The target is a DUF1090 domain-containing protein from Pseudomonadota.

Target sequence: MKLAFKALLLVSLASPLYCAAQSKGCDAKRSSIEQEIAYARAHGNANRVDGLETALARLNANCTDESLKSEAQRKVAAAQKKLDERQHDLQKAKSEGKSAKKIAERQHKVDEAHADLERAQTEANE

Starting minibinder: MSFLDRIREAKRIYATTDERREAYDEMERRARGNGLDPDDKDAYALLALFRIDPDLALDFLRR

This is the structural model for those sequences.
């Protein structure tokens, strides 16, 4: 049991990655809209500026880090359920002796659902 | 590019779940039914809100 390893891990946990995780919340969404506003202004599109400012106001009125975290967790749960269903379909096809072609089709749907789950998990931890 | 084309392009890119697909379908229905001008500020607001949070876009449409 080596305290040096644990002390190193504790320092890593307190380091700047914590700040990077916060950049994906409501502040990140706000910053994205603000960049689009700057672009629309530079190109003289007054209606787009006005629409983007309306969207920014709606985001500011409705977005909290808690609401985003809650939404992200619901999306992860939905993606996990879809993956479980595709895995069940694959196992059922194998147990019923379906053709290699049909099993490959089910496997492809599992792979798609798994990729969707990973994207949802990434968005939830950003 | 037309407003409906922009909605369809966004749908192709961002409708990765059933929930998002339904939101884009509702936006397309309202754009077609209401005759929204593609250069109107509300059209730009909807596209921006939908990219960020489909629930905010749906709330904006239901007004």
């Amino acid at each position: 049991m080596k305290l040096a390893f644990k002390a190193l891990l504790l320092v890593s946990l307190a380091s700047p990655l914590y700040c990077a995780a916060q950049s994906k919340g409501c502040d990140a969404k706000r910053s994205s809209i603000e960049q689009e506003i700057a672009y629309a202004r530079a190109h003289g599109n007054a209606n787009r500026v006005d629409g983007l400012e309306t969207a920014l106001a709606r985001l500011n009125a409705n977005c909290t880090d808690e609401s985003l975290k809650s939404e992200a967790q619901r999306k992860v749960a939905a993606a996990q359920k879809k993956l479980d269903e595709r895995q069940h379909d694959l196992q059922k096809a194998k147990s019923e002796g379906k053709s290699a072609k049909k099993i490959a089709e089910r496997q492809h749907k599992v792979d798609e659902a798994h990729a969707d789950l990973e994207r949802a998990q990434t968005e939830a931890n950003e | 590019m037309s407003f409906l084309d922009r909605i369809r392009e966004a749908k192709r890119i961002y409708a990765t779940t059933d929930e998002r697909r339904e939101a884009y379908d509702e936006m397309e229905r309202r754009a077609r039914g209401n005759g929204l001008d593609p250069d109107d500020k509300d059209a730009y607001a909807l596209l921006a809100l939908f990219r960020i949070d489909p629930d905010l876009a749906l709330d904006f449409l239901r007004r």

All structures and binding effects here are model predictions, not experimental findings.

## Design 1

Problem. The binder's Tyr44 hydrogen-bonds to target Asn45 and lies against Asn47 and Arg48. Its Leu56 meets target Leu59 and Asn62, while its Asp55 has no steady partner. What happens to binding with Y44L+D55Q+L56F?

Solution. Predicted binding decreases, and the binder cannot be placed confidently. Leucine lacks tyrosine's ring and hydroxyl, which may contribute. The start remains the running best.

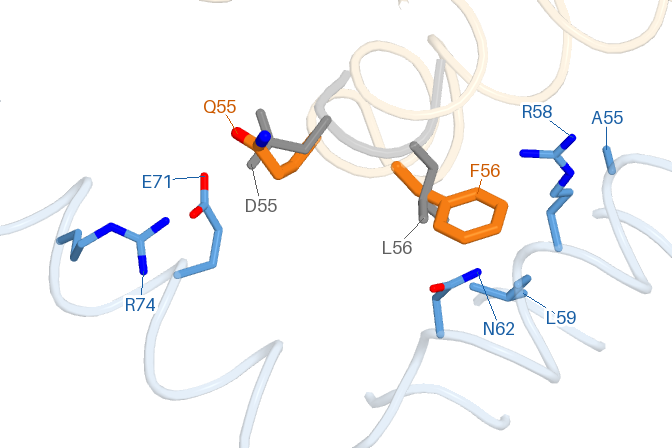
L56F and D55Q on the earlier pose near target Arg58, Leu59, Asn62 and Glu71, with old side chains gray, new ones orange and target residues blue. Each close-up shows one of several predicted models, with close polar atoms joined by dashes; the text counts only contacts that most of the models share.

## Design 2

Problem. The binder's Ala45 rests on target Gly51 and Thr54. Is A45G deleterious to binding?

Solution. Yes, it is predicted to be, and the pose becomes uncertain. Glycine removes a methyl group that probably fills the space over target Gly51, and may also loosen the binder's helix.

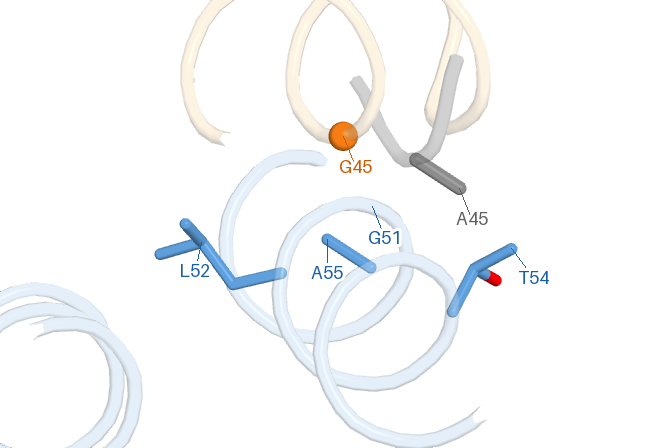
A45G beside target Gly51, Thr54 and Ala55.

## Design 3

Problem. The binder's Arg20 has no steady partner, its Ala45 meets target Gly51 and Thr54, and its Arg51 forms a salt bridge with target Glu36. What does R20N+A45I+R51N do to binding?

Solution. It weakens predicted binding, leaving no reliable pose. Asparagine cannot form the salt bridge and isoleucine may crowd the target helix; either could be responsible.

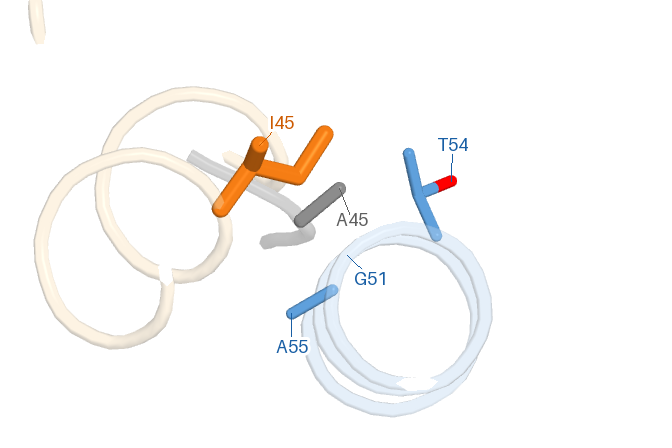
A45I beside target Gly51, Thr54 and Ala55.

## Design 4

Problem. Suppose R51E alone replaces the binder arginine paired with target Glu36. What happens to binding?

Solution. Modelled binding decreases, and the placement is doubtful. An attractive pair probably becomes two repelling carboxylates.

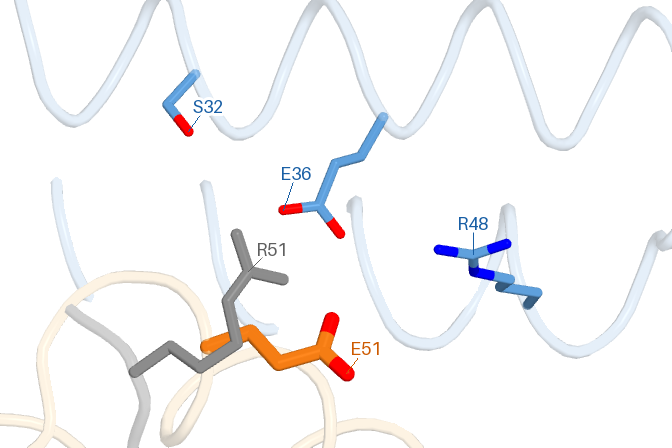
R51E on the earlier pose near target Ser32, Glu36 and Arg48.

## Design 5

Problem. The binder's Leu49 touches target Ala55, its Asp55 has no steady contact, and its Arg63 sits near the like-charged target Arg58. Is L49V+D55E+R63I deleterious?

Solution. Yes, by prediction, and no dependable pose emerges. Valine's shorter reach and poorer fit to a helix may outweigh any relief of charge repulsion.

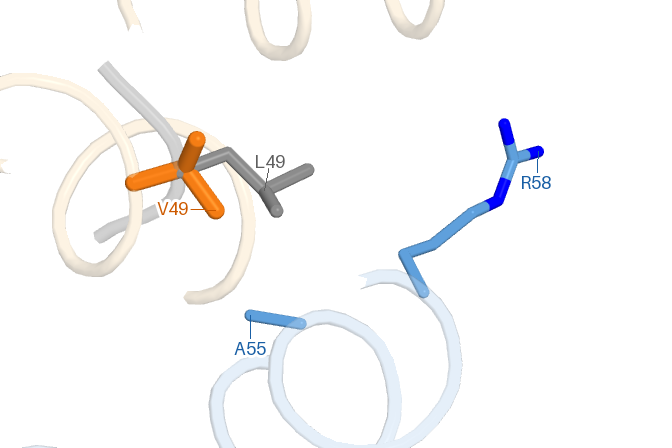
L49V on the earlier pose near target Ala55 and Arg58.

## Design 6

Problem. What does R20D+Y44R+A45L do to binding? It replaces the binder's unpartnered Arg20, its Tyr44 against target Asn45, Asn47 and Arg48, and its Ala45 against target Gly51 and Thr54.

Solution. It weakens computed binding, and the arrangement is unresolved. The new arginine could repel target Arg48, and leucine may be too bulky for alanine's place.

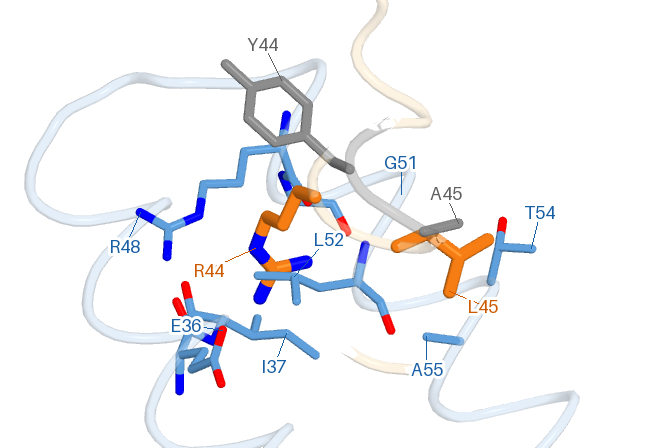
Y44R and A45L on the earlier pose near target Glu36, Arg48, Gly51 and Thr54.

## Design 7

Problem. The backbone of binder Asp39 hydrogen-bonds to target Asn47. Binder Ala45 covers target Gly51 and Thr54, and binder Phe60 lies on target Thr54 and Arg58. What happens with D39S+A45F+F60G?

Solution. Binding is predicted to decrease, with no trustworthy placement. A ring enters a probably tight space while another leaves the interface, and their effects cannot be separated.

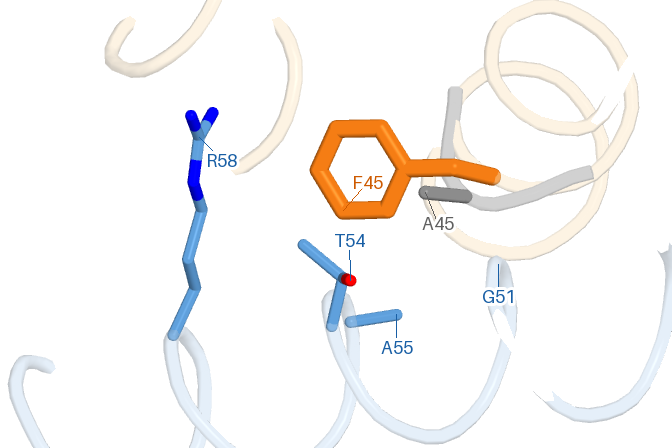
A45F beside target Gly51, Thr54, Ala55 and Arg58.

## Design 8

Problem. Is Y44M+A45F+R63Y deleterious? In the running best, binder Tyr44 meets target Asn45, Asn47 and Arg48, binder Ala45 meets target Gly51 and Thr54, and binder Arg63 nears target Arg58.

Solution. Yes, the model finds it deleterious and settles on no pose. Every enlargement of Ala45 has accompanied a loss, suggesting little room, although none is tested alone.

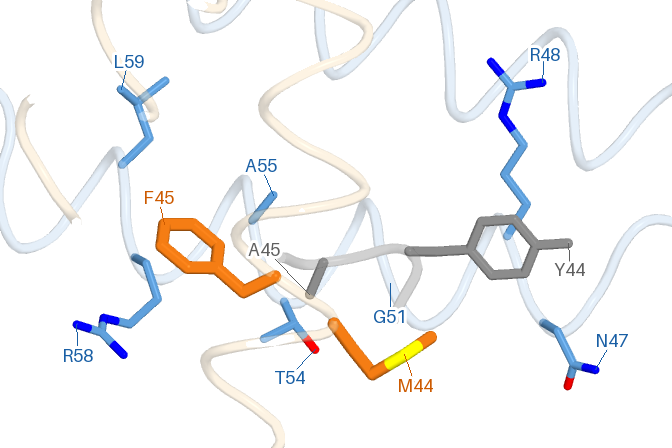
A45F and Y44M near target Asn47, Arg48, Gly51 and Thr54.

## Design 9

Problem. The binder's Phe50, in its third helix, has no steady contact with the target. What does F50L do to binding?

Solution. It greatly strengthens predicted binding and becomes the running best. Leu50 has no steady target contact either, and binder Ile52 loses a backbone hydrogen bond to target Lys29, so the contacts do not explain the gain. Leucine may pack better within the binder.

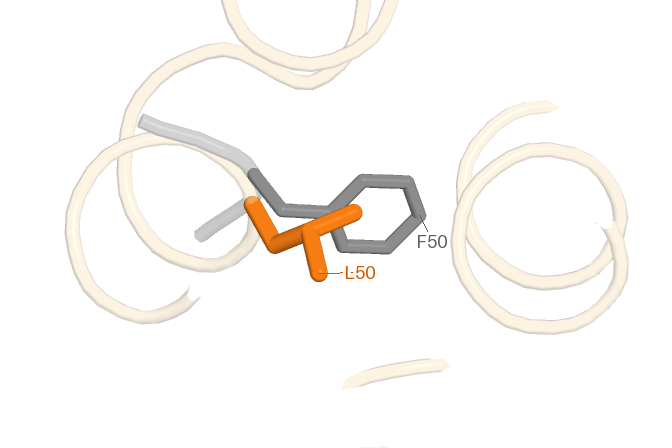
F50L, with no target residue close enough to be drawn.

## Design 10

Problem. Binder Ala48 only grazes target Glu36, Leu52 and Ala55. Binder Ile52 nestles against target Lys29, Ile33 and Leu59, and binder Arg63 remains near target Arg58. What happens with A48N+I52E+R63Q?

Solution. Predicted binding decreases sharply, and the pose is uncertain. Burying a carboxylate against the largely nonpolar patch is one plausible cost.

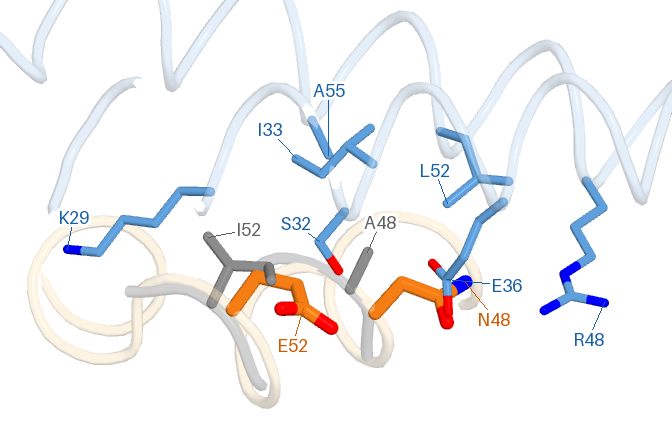
I52E and A48N on the earlier pose near target Lys29, Ile33, Glu36 and Ala55.

## Design 11

Problem. Binder Arg51 now hydrogen-bonds to target Ser32 as well as pairing with Glu36. Binder Ile52 meets target Lys29, Ile33 and Leu59, and binder Phe60 meets target Thr54 and Arg58. Is R51Y+I52Q+F60S deleterious?

Solution. Yes, severely so in the prediction, with no clear placement. Losing a charge pair and two nonpolar side chains probably removes too much support.

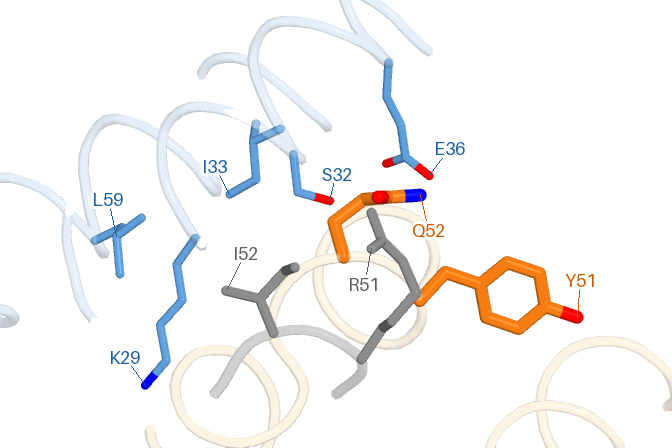
I52Q and R51Y on the earlier pose near target Lys29, Ser32, Ile33 and Glu36.

## Design 12

Problem. Binder Asp39 makes its backbone bond to target Asn47, binder Ala48 brushes target Glu36, Leu52 and Ala55, and binder Phe60 lies on target Thr54 and Arg58. What does D39E+A48L+F60Y do?

Solution. It weakens modelled binding, and the pose shifts. Leu48 gains contact with target Ile33 and Glu36, and Tyr60 adds target Ala55. However, Glu39 has no steady partner, binder Tyr44 loses target Asn45 and Asn47, and binder Ala45 loses target Thr54. These losses apparently outweigh the added packing.

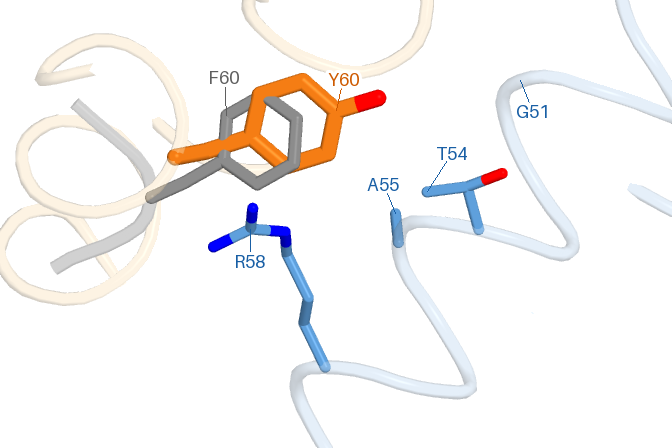
F60Y near target Thr54, Ala55 and Arg58, with the old binder laid onto the new pose.

## Design 13

Problem. Binder Lys41 leans on target Asp50, binder Phe60 on target Thr54 and Arg58, and binder Arg63 is close to that same arginine. What happens with K41H+F60K+R63Q?

Solution. Computed binding decreases steeply, leaving the pose in doubt. Lysine in place of the ring may repel target Arg58, though no substitution is isolated.

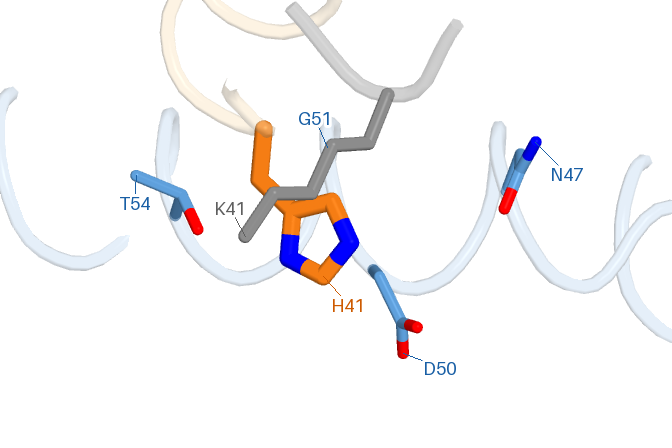
K41H near target Asn47, Asp50 and Thr54.

## Design 14

Problem. Is K41R+R51E+I52W deleterious? It replaces binder Lys41 at target Asp50, binder Arg51 at target Ser32 and Glu36, and binder Ile52 at target Lys29, Ile33 and Leu59.

Solution. Yes, strongly so by prediction, and no reliable complex emerges. R51E is already unfavorable alone, and tryptophan may overfill the neighboring site.

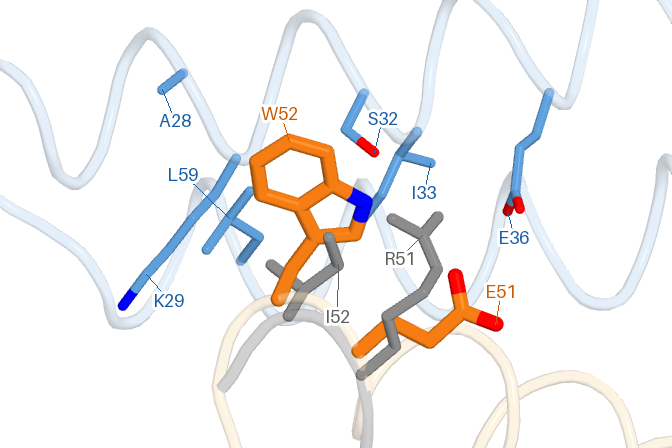
I52W and R51E on the earlier pose near target Lys29, Ile33, Glu36 and Leu59.

## Design 15

Problem. Binder Asp18 and Arg20 have no steady partners, while binder Asp53 touches target Lys29 and forms a salt bridge with it. What does D18E+R20E+D53L do?

Solution. It strengthens predicted binding and becomes the running best, in a shifted pose. Glu18 touches target Lys82, pairs with Arg86 and makes a backbone hydrogen bond with Asp116. Glu20 pairs with target Lys75, and Leu53 settles against target Arg58, Leu59 and Asn62.

Binder Leu56 loses target Leu59 and Asn62, and binder Phe60 loses target Arg58. Binder Ile52 gains target Ala55, and binder Arg6 meets target Arg48 despite their like charges. The long acidic side chains probably engage a second, basic surface while leucine takes over nonpolar packing, but credit belongs to the set.

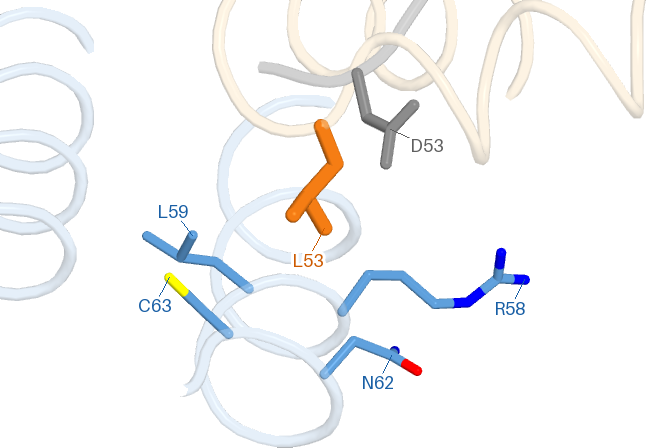
D53L near target Arg58, Leu59, Asn62 and Cys63, with the old binder laid onto the new pose.

## Design 16

Problem. Binder Lys41 touches target Asp50, and binder Tyr44 touches target Asn47 and Arg48. Binder Ile52 meets target Lys29, Ile33, Ala55 and Leu59, with its backbone bond to Lys29 restored. What happens with K41P+Y44W+I52T?

Solution. Predicted binding increases, and this becomes the running best. Pro41 meets target Asn47 and Asp50, Trp44 rests on target Arg48, and Thr52 keeps only target Lys29 and Ile33, hydrogen bond included. Binder Arg21 gains a salt bridge to target Glu112, while binder Leu53 leaves target Arg58.

Proline may steady the start of its helix, tryptophan offers arginine a broad ring, and threonine retains isoleucine's compact branching. Their separate contributions are unknown.

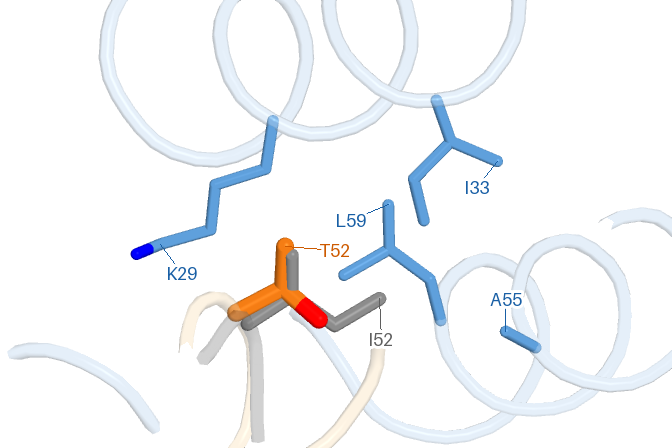
I52T near target Lys29, Ile33, Ala55 and Leu59.

## Design 17

Problem. Binder Arg21 pairs with target Glu112 and Asp116, near the like-charged Arg119. Binder Arg51 engages target Ser32 and Glu36, and binder Pro54 touches target Glu71. Is R21A+R51A+P54L deleterious?

Solution. Yes, predicted binding falls far, and the placement is unreliable. The alanines remove salt bridges from two separate patches, a likely cause.

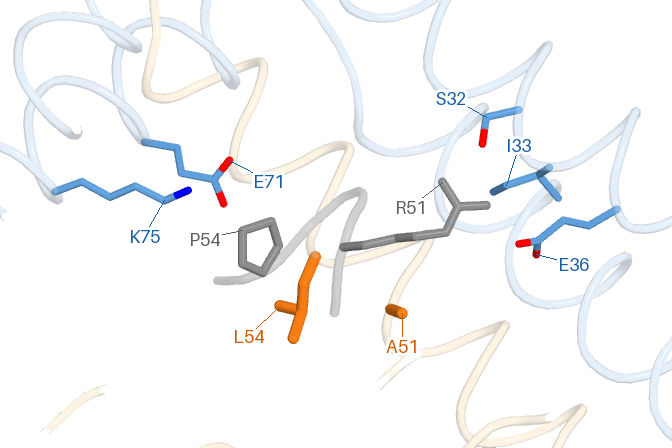
R51A and P54L on the earlier pose near target Ser32, Glu36 and Glu71.

## Design 18

Problem. Binder Glu20 pairs with target Lys75, and binder Leu49 lies on target Ala55 and Arg58. Binder Asp55 pairs with target Arg74 and makes a backbone hydrogen bond with the like-charged Glu71, which it also touches. What does E20F+L49I+D55Y do?

Solution. It greatly weakens modelled binding, with no convincing pose. Neutral rings cannot replace the two salt bridges, and isoleucine, branched like the earlier valine, may suit the helix less than leucine.

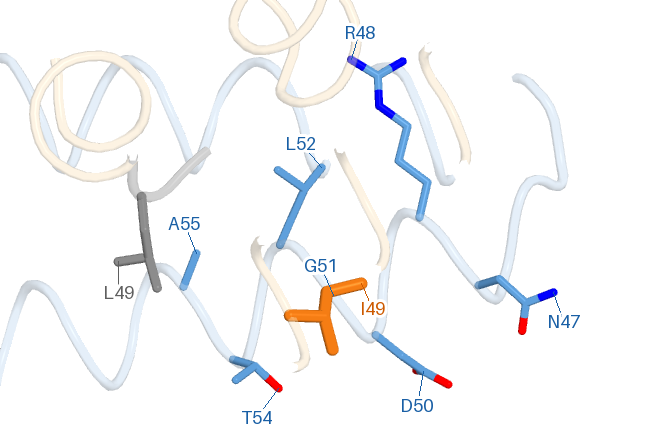
L49I on the earlier pose near target Gly51, Thr54 and Ala55.

## What the predictions favor

Design 16 is the overall best, carrying D18E+R20E+K41P+Y44W+F50L+I52T+D53L. It is predicted to bind far better than the start, with a confidently modelled interface.

Final sequence: MSFLDRIREAKRIYATTEEEREAYDEMERRARGNGLDPDDPDAWALLALLRTLPDLALDFLRR

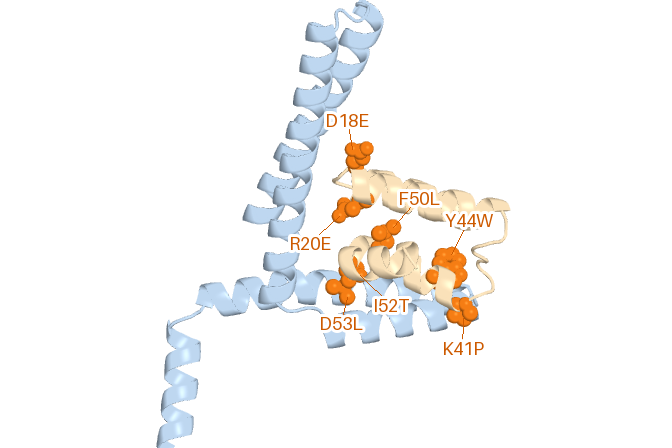
The final complex, with the target pale blue, the binder pale orange and side chains that differ from the start as orange spheres.

The predictions favor a binder whose third helix fits closely against the target. Single substitutions support alanine at binder position 45, over target Gly51 and Thr54; arginine at 51, facing target Glu36; and leucine at 50, away from the interface.

Evidence from combined substitutions favors binder Pro41 at target Asn47 and Asp50, an aromatic residue at binder position 44 on target Arg48, and binder Leu49 on target Ala55 and Arg58. It also supports a compact, branched residue at binder position 52 by target Lys29 and Ile33, and binder Leu53 against target Leu59 and Cys63. Complementary charges extend the interface: binder Glu18, Glu20 and Asp55 meet target Arg86, Lys75 and Arg74 respectively, and binder Arg21 meets target Glu112 and Asp116.

On the binder, the predictions argue against glycine at 45 and an acid at 51. Less directly, they disfavor bulk at 45, valine or isoleucine at 49, long polar or very large residues at 52, and removal of the salt bridges at 20, 21 and 55.